Client: My target is a crAss001_48 related protein from Providencia, possibly just one domain of it: MKNRNQQLLNDSALLDLRIRYLVKFIQSRVYQKLPDSEKGLFESQLYSMKTLSSILKMRVDIVNSGK

My starting binder is a nanobody, numbered sequentially along its chain: QVQLVESGGGLVQAGGSLRLSCAVSGRTSGISYMGWFRQAPGKEREFVATINVFLDLPLYADSVKGRFTISRDTAKNMVFLQMNSLKIEDTALYYCAVIVNRPFFGGTRPGNYDYWGQGTQVTVSS

Predicted structure:
């Protein structure tokens, strides 16, 4: 289905943008001043988002190859 | 049961560069952060840089951002600190340290680090 494939492409691209934003925040001066518990949660969130992005990219590769 | 050995310290003129190395050995499979800290005489040990090994994401203290670069060689269990544009205030004993078994804990505080090297001296002269 072309609409499902376009939704997948859009979701993957949006997630990558959100990952880039979160990385910039984690590397910011404001982040450095947060409590360790909050830093840990942001890092855990980033790890989960990167894992999901890897999976979505694999699904995109399948769509692009016609499989 | 992790052992850390720093090298690469020395005397350098202000504006110069040094590259610190840290060889990590022993039971390294649980390492989650590899970091650098420093301590000047009469001061508390302070954060310099760290890298979360699962995110491959470096963090830096404000005072060194843009001048220092942390990196690692995963195959050799080594972590490095490239120090450029050195200032007199960078003079300190530099330690490498690791956190084990806590993969997401915010690695900027020395009290959270489990194993430490003995340190390598960096002295910056005018």
């Amino acid at each position: 289905m072309k609409n499902r494939n376009q939704q997948l492409l859009n979701d993957s691209a949006l997630l990558d943008l959100r990952i880039r934003y979160l990385v910039k925040f984690i590397q910011s001066r404001v982040y450095q001043k947060l409590p360790d518990s909050e830093k840990g949660l942001f890092e855990s969130q980033l790890y989960s988002m990167k894992t999901l992005s890897s999976i979505l990219k694999m699904r995109v590769d399948i769509v692009n190859s016609g499989k | 049961q992790v052992q850390l050995v720093e090298s690469g310290g020395g005397l350098v003129q202000a504006g110069g560069s040094l590259r610190l190395s840290c060889a990590v050995s022993g039971r390294t499979s649980g390492i989650s952060y590899m970091g650098w800290f420093r301590q000047a005489p009469g001061k508390e040990r302070e954060f310099v840089a760290t890298i979360n090994v699962f995110l491959d994401l470096p963090l830096y203290a404000d005072s060194v951002k843009g001048r220092f670069t942390i990196s690692r060689d995963t195959a050799k269990n080594m972590v490095f600190l490239q120090m450029n544009s050195l200032k007199i205030e960078d003079t300190a004993l530099y330690y490498c340290a690791v956190i084990v078994n806590r993969p997401f804990f915010g690695g900027t505080r020395p009290g959270n680090y489990d194993y430490w090297g003995q340190g390598t001296q960096v002295t910056v002269s005018s």

How does it sit?

Consultant: Every structure and outcome here is a computed expectation, and real binding may differ. The nanobody lies against a mostly helical surface. Its CDR2 covers target Ile26, Gln27, Leu46 and Tyr47, while CDR3 runs along target Asp36, Lys39, Gly40, Glu43 and Ser44. Binder Tyr33 in CDR1 also meets Glu43, and framework residues reach target Gln27, Arg29 and Gln32. We compare each candidate with the reference, the best design so far.

Client: Binder Asn52 in CDR2 only grazes target Glu43. Would binding be better or worse after Asn52Ile?

Consultant: Far better, as predicted, and this becomes the reference. Ile52 packs against Glu43, probably because a branched hydrocarbon suits the nonpolar stem of that glutamate. Binder Arg109 stops packing on target Asp36 but keeps its salt bridge.

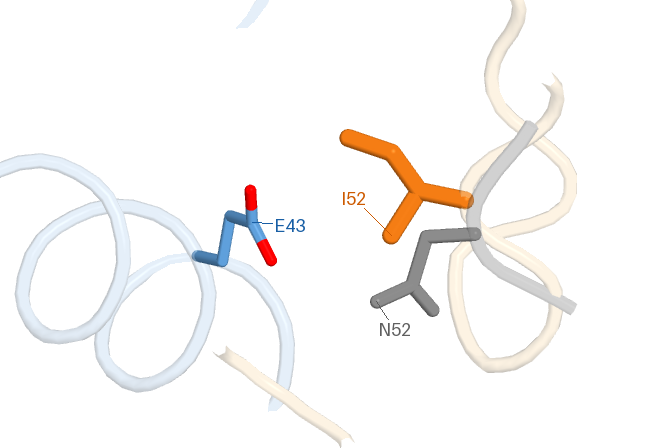
Asn52Ile beside target Glu43, with the old side chain gray, the new one orange and target residues blue. Here and below, any dashes link polar atoms that lie close in one sampled model; some don't hold up in repeat predictions, and the text doesn't count them.

Client: Binder Phe105 in CDR3 brushes target Asp36, Gly40 and Glu43. How would Phe105Ile change engagement?

Consultant: It strengthens predicted engagement, so Ile105 is carried forward. It brushes the same residues just as lightly, leaving the gain unexplained by contacts.

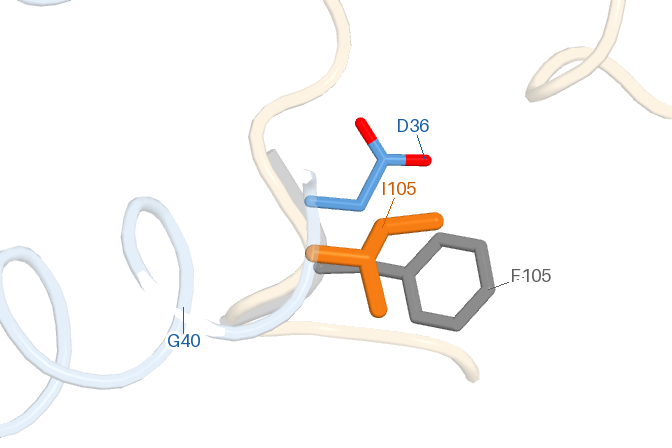
Phe105Ile near target Asp36 and Gly40.

Client: With those light contacts at binder Ile105, where does Ile105Asp stand against the reference?

Consultant: Behind it in predicted binding. The contacts hardly change, but a negative charge near target Asp36 and Glu43 is likely to be repelled.

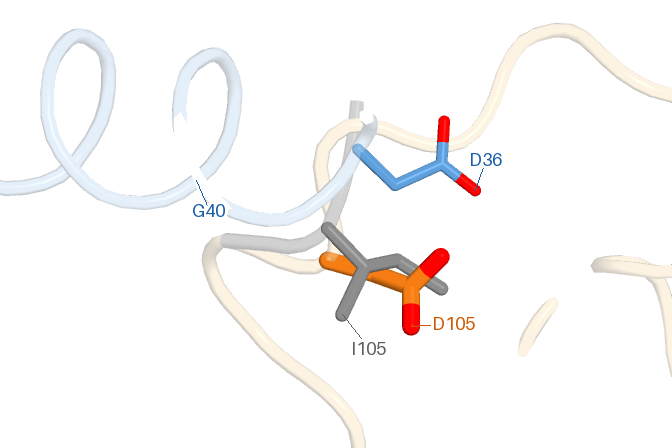
Ile105Asp near target Asp36 and Gly40.

Client: Binder Leu55 in CDR2 packs against target Glu43, Leu46 and Tyr47, and its backbone hydrogen-bonds to Lys50. Quick check on Leu55Phe: gain, loss or wash?

Consultant: A predicted wash, so Leu55 stays. The ring packs against all four but loses the hydrogen bond. Binder Leu57 and Leu59 pick up target Val23 and Tyr31 respectively, while binder Phe104 leaves target Ser44. These changes may simply cancel.

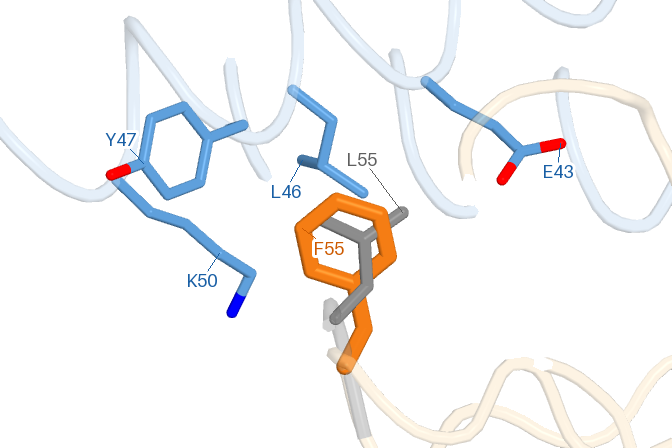
Leu55Phe with target Glu43, Leu46, Tyr47 and Lys50.

Client: Binder Phe104 in CDR3 rests on target Gly40, Glu43, Ser44 and Tyr47. Does Phe104Val hold on more tightly?

Consultant: Seemingly not; its predicted grip is far looser, and no reliable binding arrangement emerges. Glycine leaves room on a helix surface for a broad ring, which valine probably cannot replace.

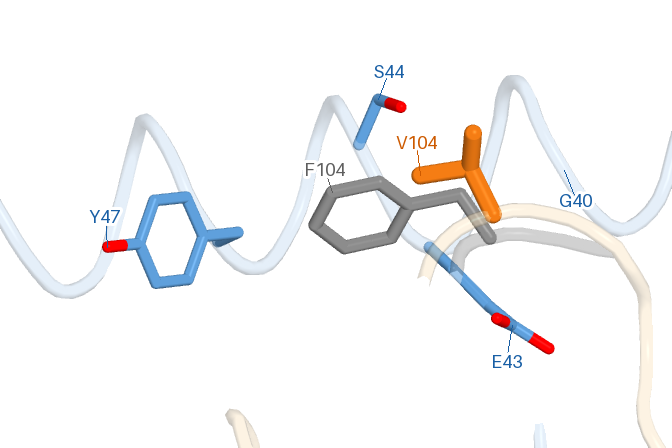
Phe104Val with target Gly40, Glu43, Ser44 and Tyr47.

Client: Would binding be better or worse with Phe104Ser over those same four target residues?

Consultant: Worse, according to the prediction. Ser104 touches target Gly40 and hydrogen-bonds to Ser44, and binder Phe54 and Leu57 gain packing on target Glu43 and Ile26 respectively. That apparently falls short of the ring's coverage, though the hydrogen bond may be why serine suffers less than valine.

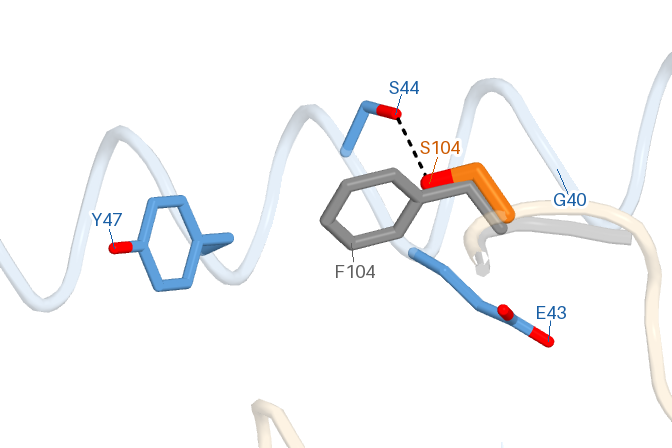
Phe104Ser with target Gly40, Glu43, Ser44 and Tyr47.

Client: And how would Phe104Leu change engagement with that patch?

Consultant: It is expected to weaken it. Leu104 packs against target Glu43 and Ser44 but misses Gly40 and Tyr47. Hydrophobicity alone seems insufficient without the ring's reach and flat shape.

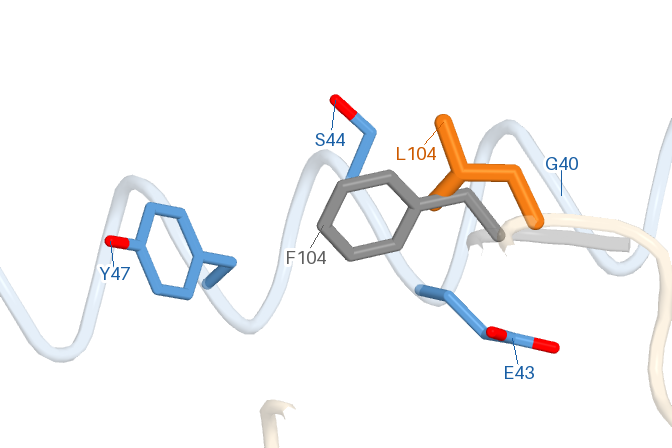
Phe104Leu with target Gly40, Glu43, Ser44 and Tyr47.

Client: Binder Ile52 leans on target Glu43. Where does Ile52Met stand?

Consultant: Far behind the reference in predicted binding. Met52 still packs there, but binder Tyr33 loses its packing on Glu43, and binder Leu59 on target Ile26. The longer, more flexible chain may unsettle neighbors that compact isoleucine accommodates.

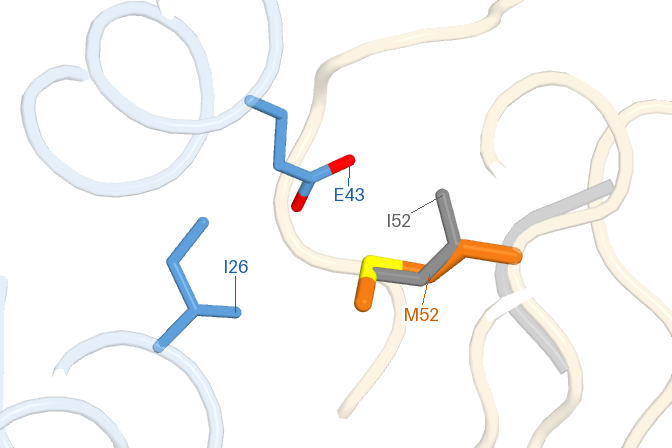
Ile52Met with target Ile26 and Glu43.

Client: Binder Tyr33 packs against and hydrogen-bonds to target Glu43, and binder Thr108 in CDR3 hydrogen-bonds to target Lys39. Tyr33Val with Thr108Ile: gain, loss or wash?

Consultant: A large predicted loss, with no dependable placement on the target. Both substitutions remove a hydroxyl that could partner a charged residue, but their shares of the damage cannot be separated.

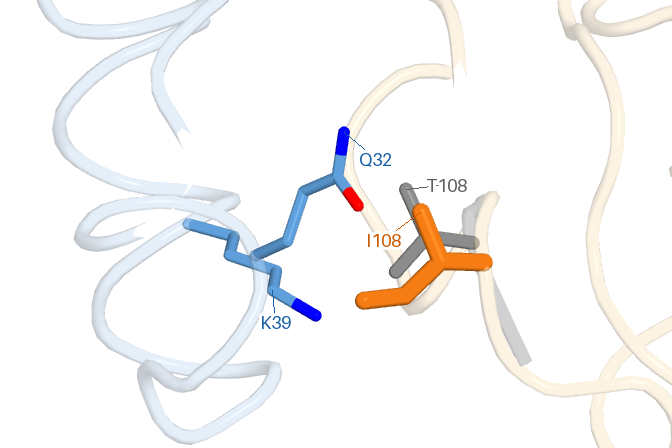
Thr108Ile near target Gln32 and Lys39, with the candidate overlaid on the reference's pose.

Client: Binder Gly30 in CDR1 has no lasting target contact, while Ile52 packs against target Glu43. Does Gly30Asn with Ile52Asn hold on more tightly?

Consultant: Seemingly not; the modelled grip loosens. Asn30 stays out of contact, while Asn52 and the backbone of binder Ile105 hydrogen-bond to Glu43. Binder Leu57 gains target Ile26, and binder Leu59 trades target Gln27 for Tyr31. Undoing the helpful isoleucine at 52 is the likely cause, though Asn30 could contribute.

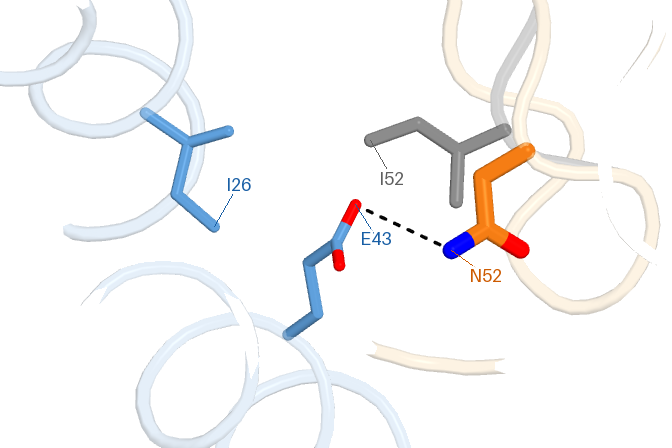
Ile52Asn with target Ile26 and Glu43.

Client: Binder Leu55 meets target Glu43, Leu46, Tyr47 and Lys50, and binder Leu59 in CDR2 covers target Ile26 and Gln27. Better or worse after Leu55Phe with Leu59Gln?

Consultant: Far worse, by prediction. Phe55 packs as it did alone, and Gln59 swaps leucine's packing for a hydrogen bond to the backbone of target Ile26. Binder Leu57 gains target Val23, and binder Phe104 loses target Gly40. Since Leu55Phe alone is about neutral, losing the hydrophobic cover at 59 is probably responsible.

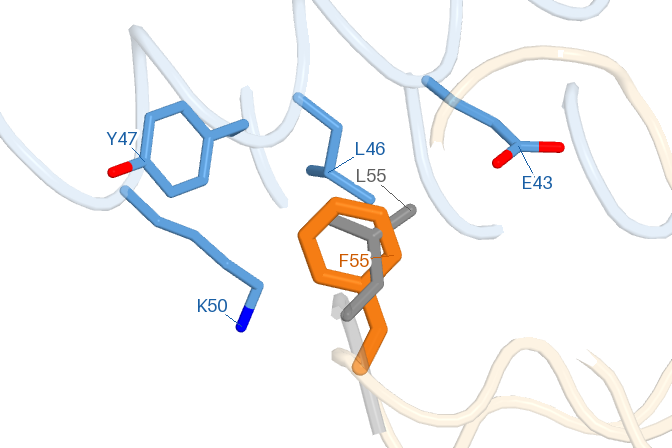
Leu55Phe with target Glu43, Leu46, Tyr47 and Lys50.

Client: Binder Asn112 in CDR3 hydrogen-bonds to target Asp36. How would Asn112Arg change engagement?

Consultant: Predicted engagement is about unchanged, so Asn112 stays. Arg112 forms a salt bridge with Asp36, while target Glu43 gains packing from binder Phe54 and a hydrogen bond from binder Phe104's backbone. Perhaps the cost of stripping water from the charges offsets their attraction.

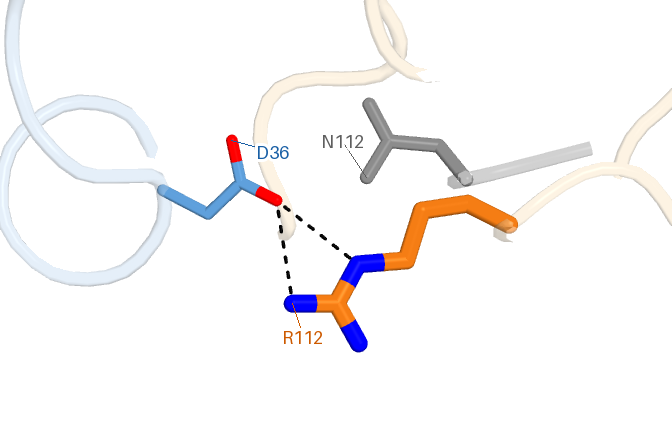
Asn112Arg beside target Asp36.

Client: Binder Gly106 in CDR3 hydrogen-bonds to target Glu43 through its backbone. Where does Gly106Ile stand?

Consultant: Far behind the reference in the prediction, and without a trustworthy pose. A bulky side chain may crowd the helix, or prevent a loop shape that glycine allows.

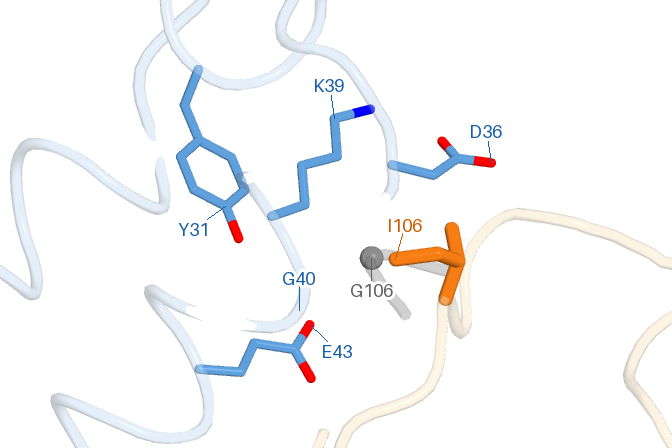
Gly106Ile among target Tyr31, Asp36, Lys39, Gly40 and Glu43.

Client: Binder Phe54 in CDR2 packs against target Tyr47, and binder Arg109 in CDR3 has its salt bridge to target Asp36. Phe54Ala with Arg109Thr: gain, loss or wash?

Consultant: A predicted gain, and the pair enters the reference. Ala54 still touches Tyr47 and Thr109 hydrogen-bonds to Asp36, although binder Gly106 loses its bond to target Glu43. Smaller side chains may let the loops settle more easily, but neither substitution can be credited alone.

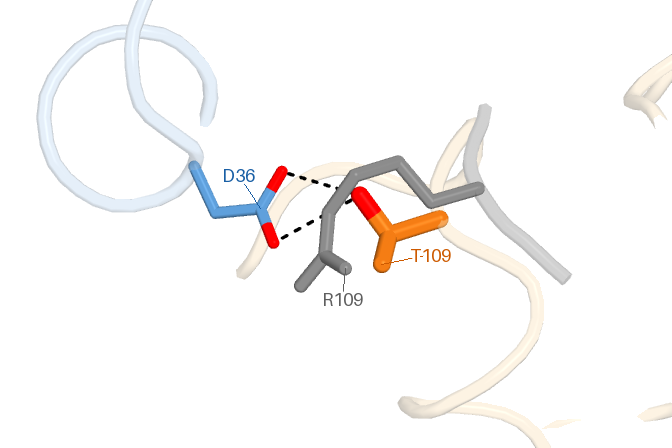
Arg109Thr beside target Asp36.

Client: Binder Tyr33 packs and hydrogen-bonds at target Glu43, and binder Ala54 touches target Tyr47. Does Tyr33Arg with Ala54Leu hold on more tightly?

Consultant: Seemingly not; the expected grip is much weaker. Arg33 forms a salt bridge with Glu43 but lacks tyrosine's packing, and Leu54 still meets Tyr47. Binder Leu57 gains target Ile26 and Gln27, while binder Thr108 loses its bond to target Lys39. I suspect the missing tyrosine, though neither substitution is tested alone.

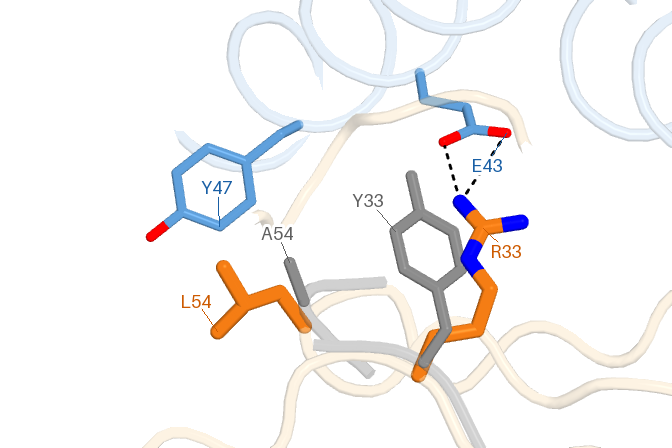
Tyr33Arg and Ala54Leu with target Glu43 and Tyr47.

Client: Binder Phe104 covers target Gly40, Glu43, Ser44 and Tyr47, and binder Gly106 now only skims target Asp36, Lys39, Gly40 and Glu43. Better or worse after Phe104His with Gly106Arg?

Consultant: Far worse, the prediction says, and no convincing complex forms. Histidine is smaller and more polar than phenylalanine, and arginine adds bulk where isoleucine also fares badly. Either could be responsible.

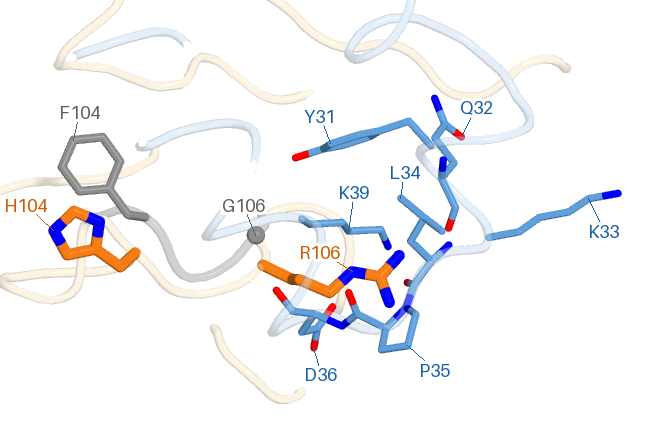
Phe104His and Gly106Arg, overlaid on the reference's pose, near target residues including Tyr31, Asp36 and Lys39.

Client: Binder Val100 in CDR3 makes no consistent target contact. How would Val100Glu change engagement?

Consultant: It leaves modelled engagement about the same, so Val100 stays. Glu100 also remains clear of the target, which probably explains why the charge is tolerated.

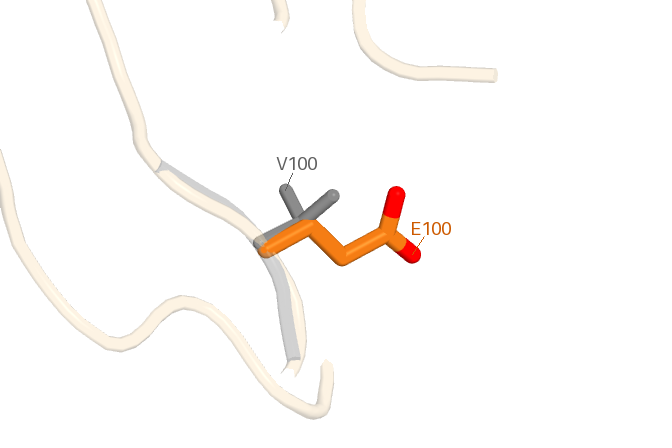
Val100Glu, with no target residue close enough to draw.

Client: Binder Met34 in CDR1 has no stable target contact, and the backbone of binder Pro58 in CDR2 hydrogen-bonds to target Gln27. Where does Met34Ile with Pro58Thr stand?

Consultant: Level with the reference in predicted binding, so neither is kept. Ile34 stays off the target, and binder Leu57 gains packing on target Ile26 and Gln27. Thr58 keeps the hydrogen bond, presumably because a backbone contact depends little on the side chain.

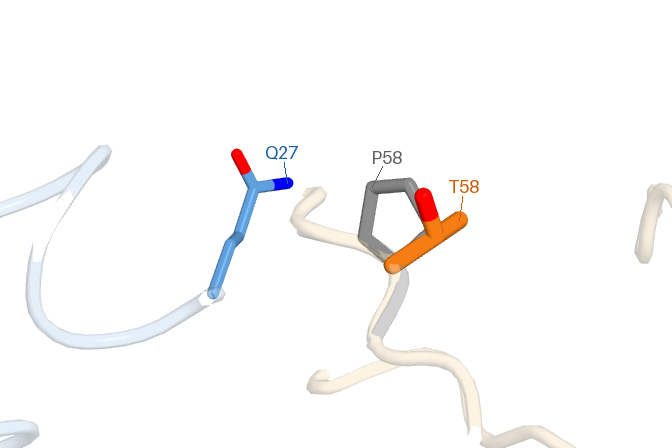
Pro58Thr beside target Gln27.

Client: Which design comes out best overall?

Consultant: The one carrying Asn52Ile, Phe54Ala, Phe105Ile and Arg109Thr. It is predicted to bind far better than the start, with moderate confidence in its interface. Its sequence is: QVQLVESGGGLVQAGGSLRLSCAVSGRTSGISYMGWFRQAPGKEREFVATIIVALDLPLYADSVKGRFTISRDTAKNMVFLQMNSLKIEDTALYYCAVIVNRPFIGGTTPGNYDYWGQGTQVTVSS

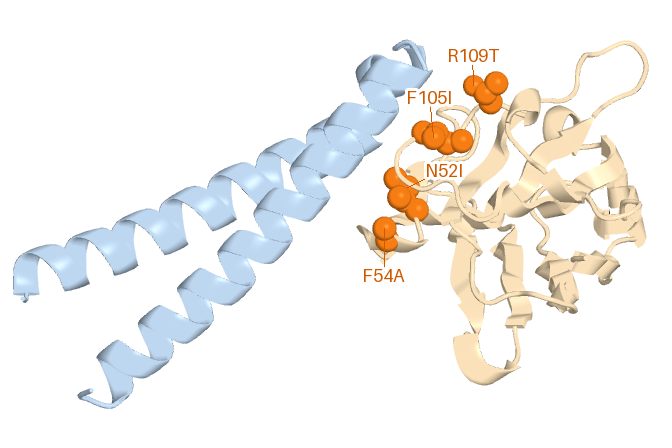
The final complex, with the target pale blue, the binder pale orange and side chains that differ from the start as orange spheres.

Client: What does this target want from a binder?

Consultant: The predictions favor close packing around target Glu43: compact, branched isoleucine at binder 52, phenylalanine at 104 spanning Gly40 to Tyr47, and probably tyrosine at 33. They accept leucine or phenylalanine at binder 55 against target Leu46 and Tyr47, and appear to prefer leucine at 59 over target Ile26. In CDR3 they favor isoleucine at 105 and glycine at 106. Neutral polar side chains at binder 108, 109 and 112 suffice for target Lys39 and Asp36, with Thr109 favored in combination with Ala54.

They argue against smaller replacements for binder Phe104, methionine or asparagine at 52, negative charge at 105 and bulk at 106. Above all, they discourage giving up well-fitted packing for a new hydrogen bond or salt bridge.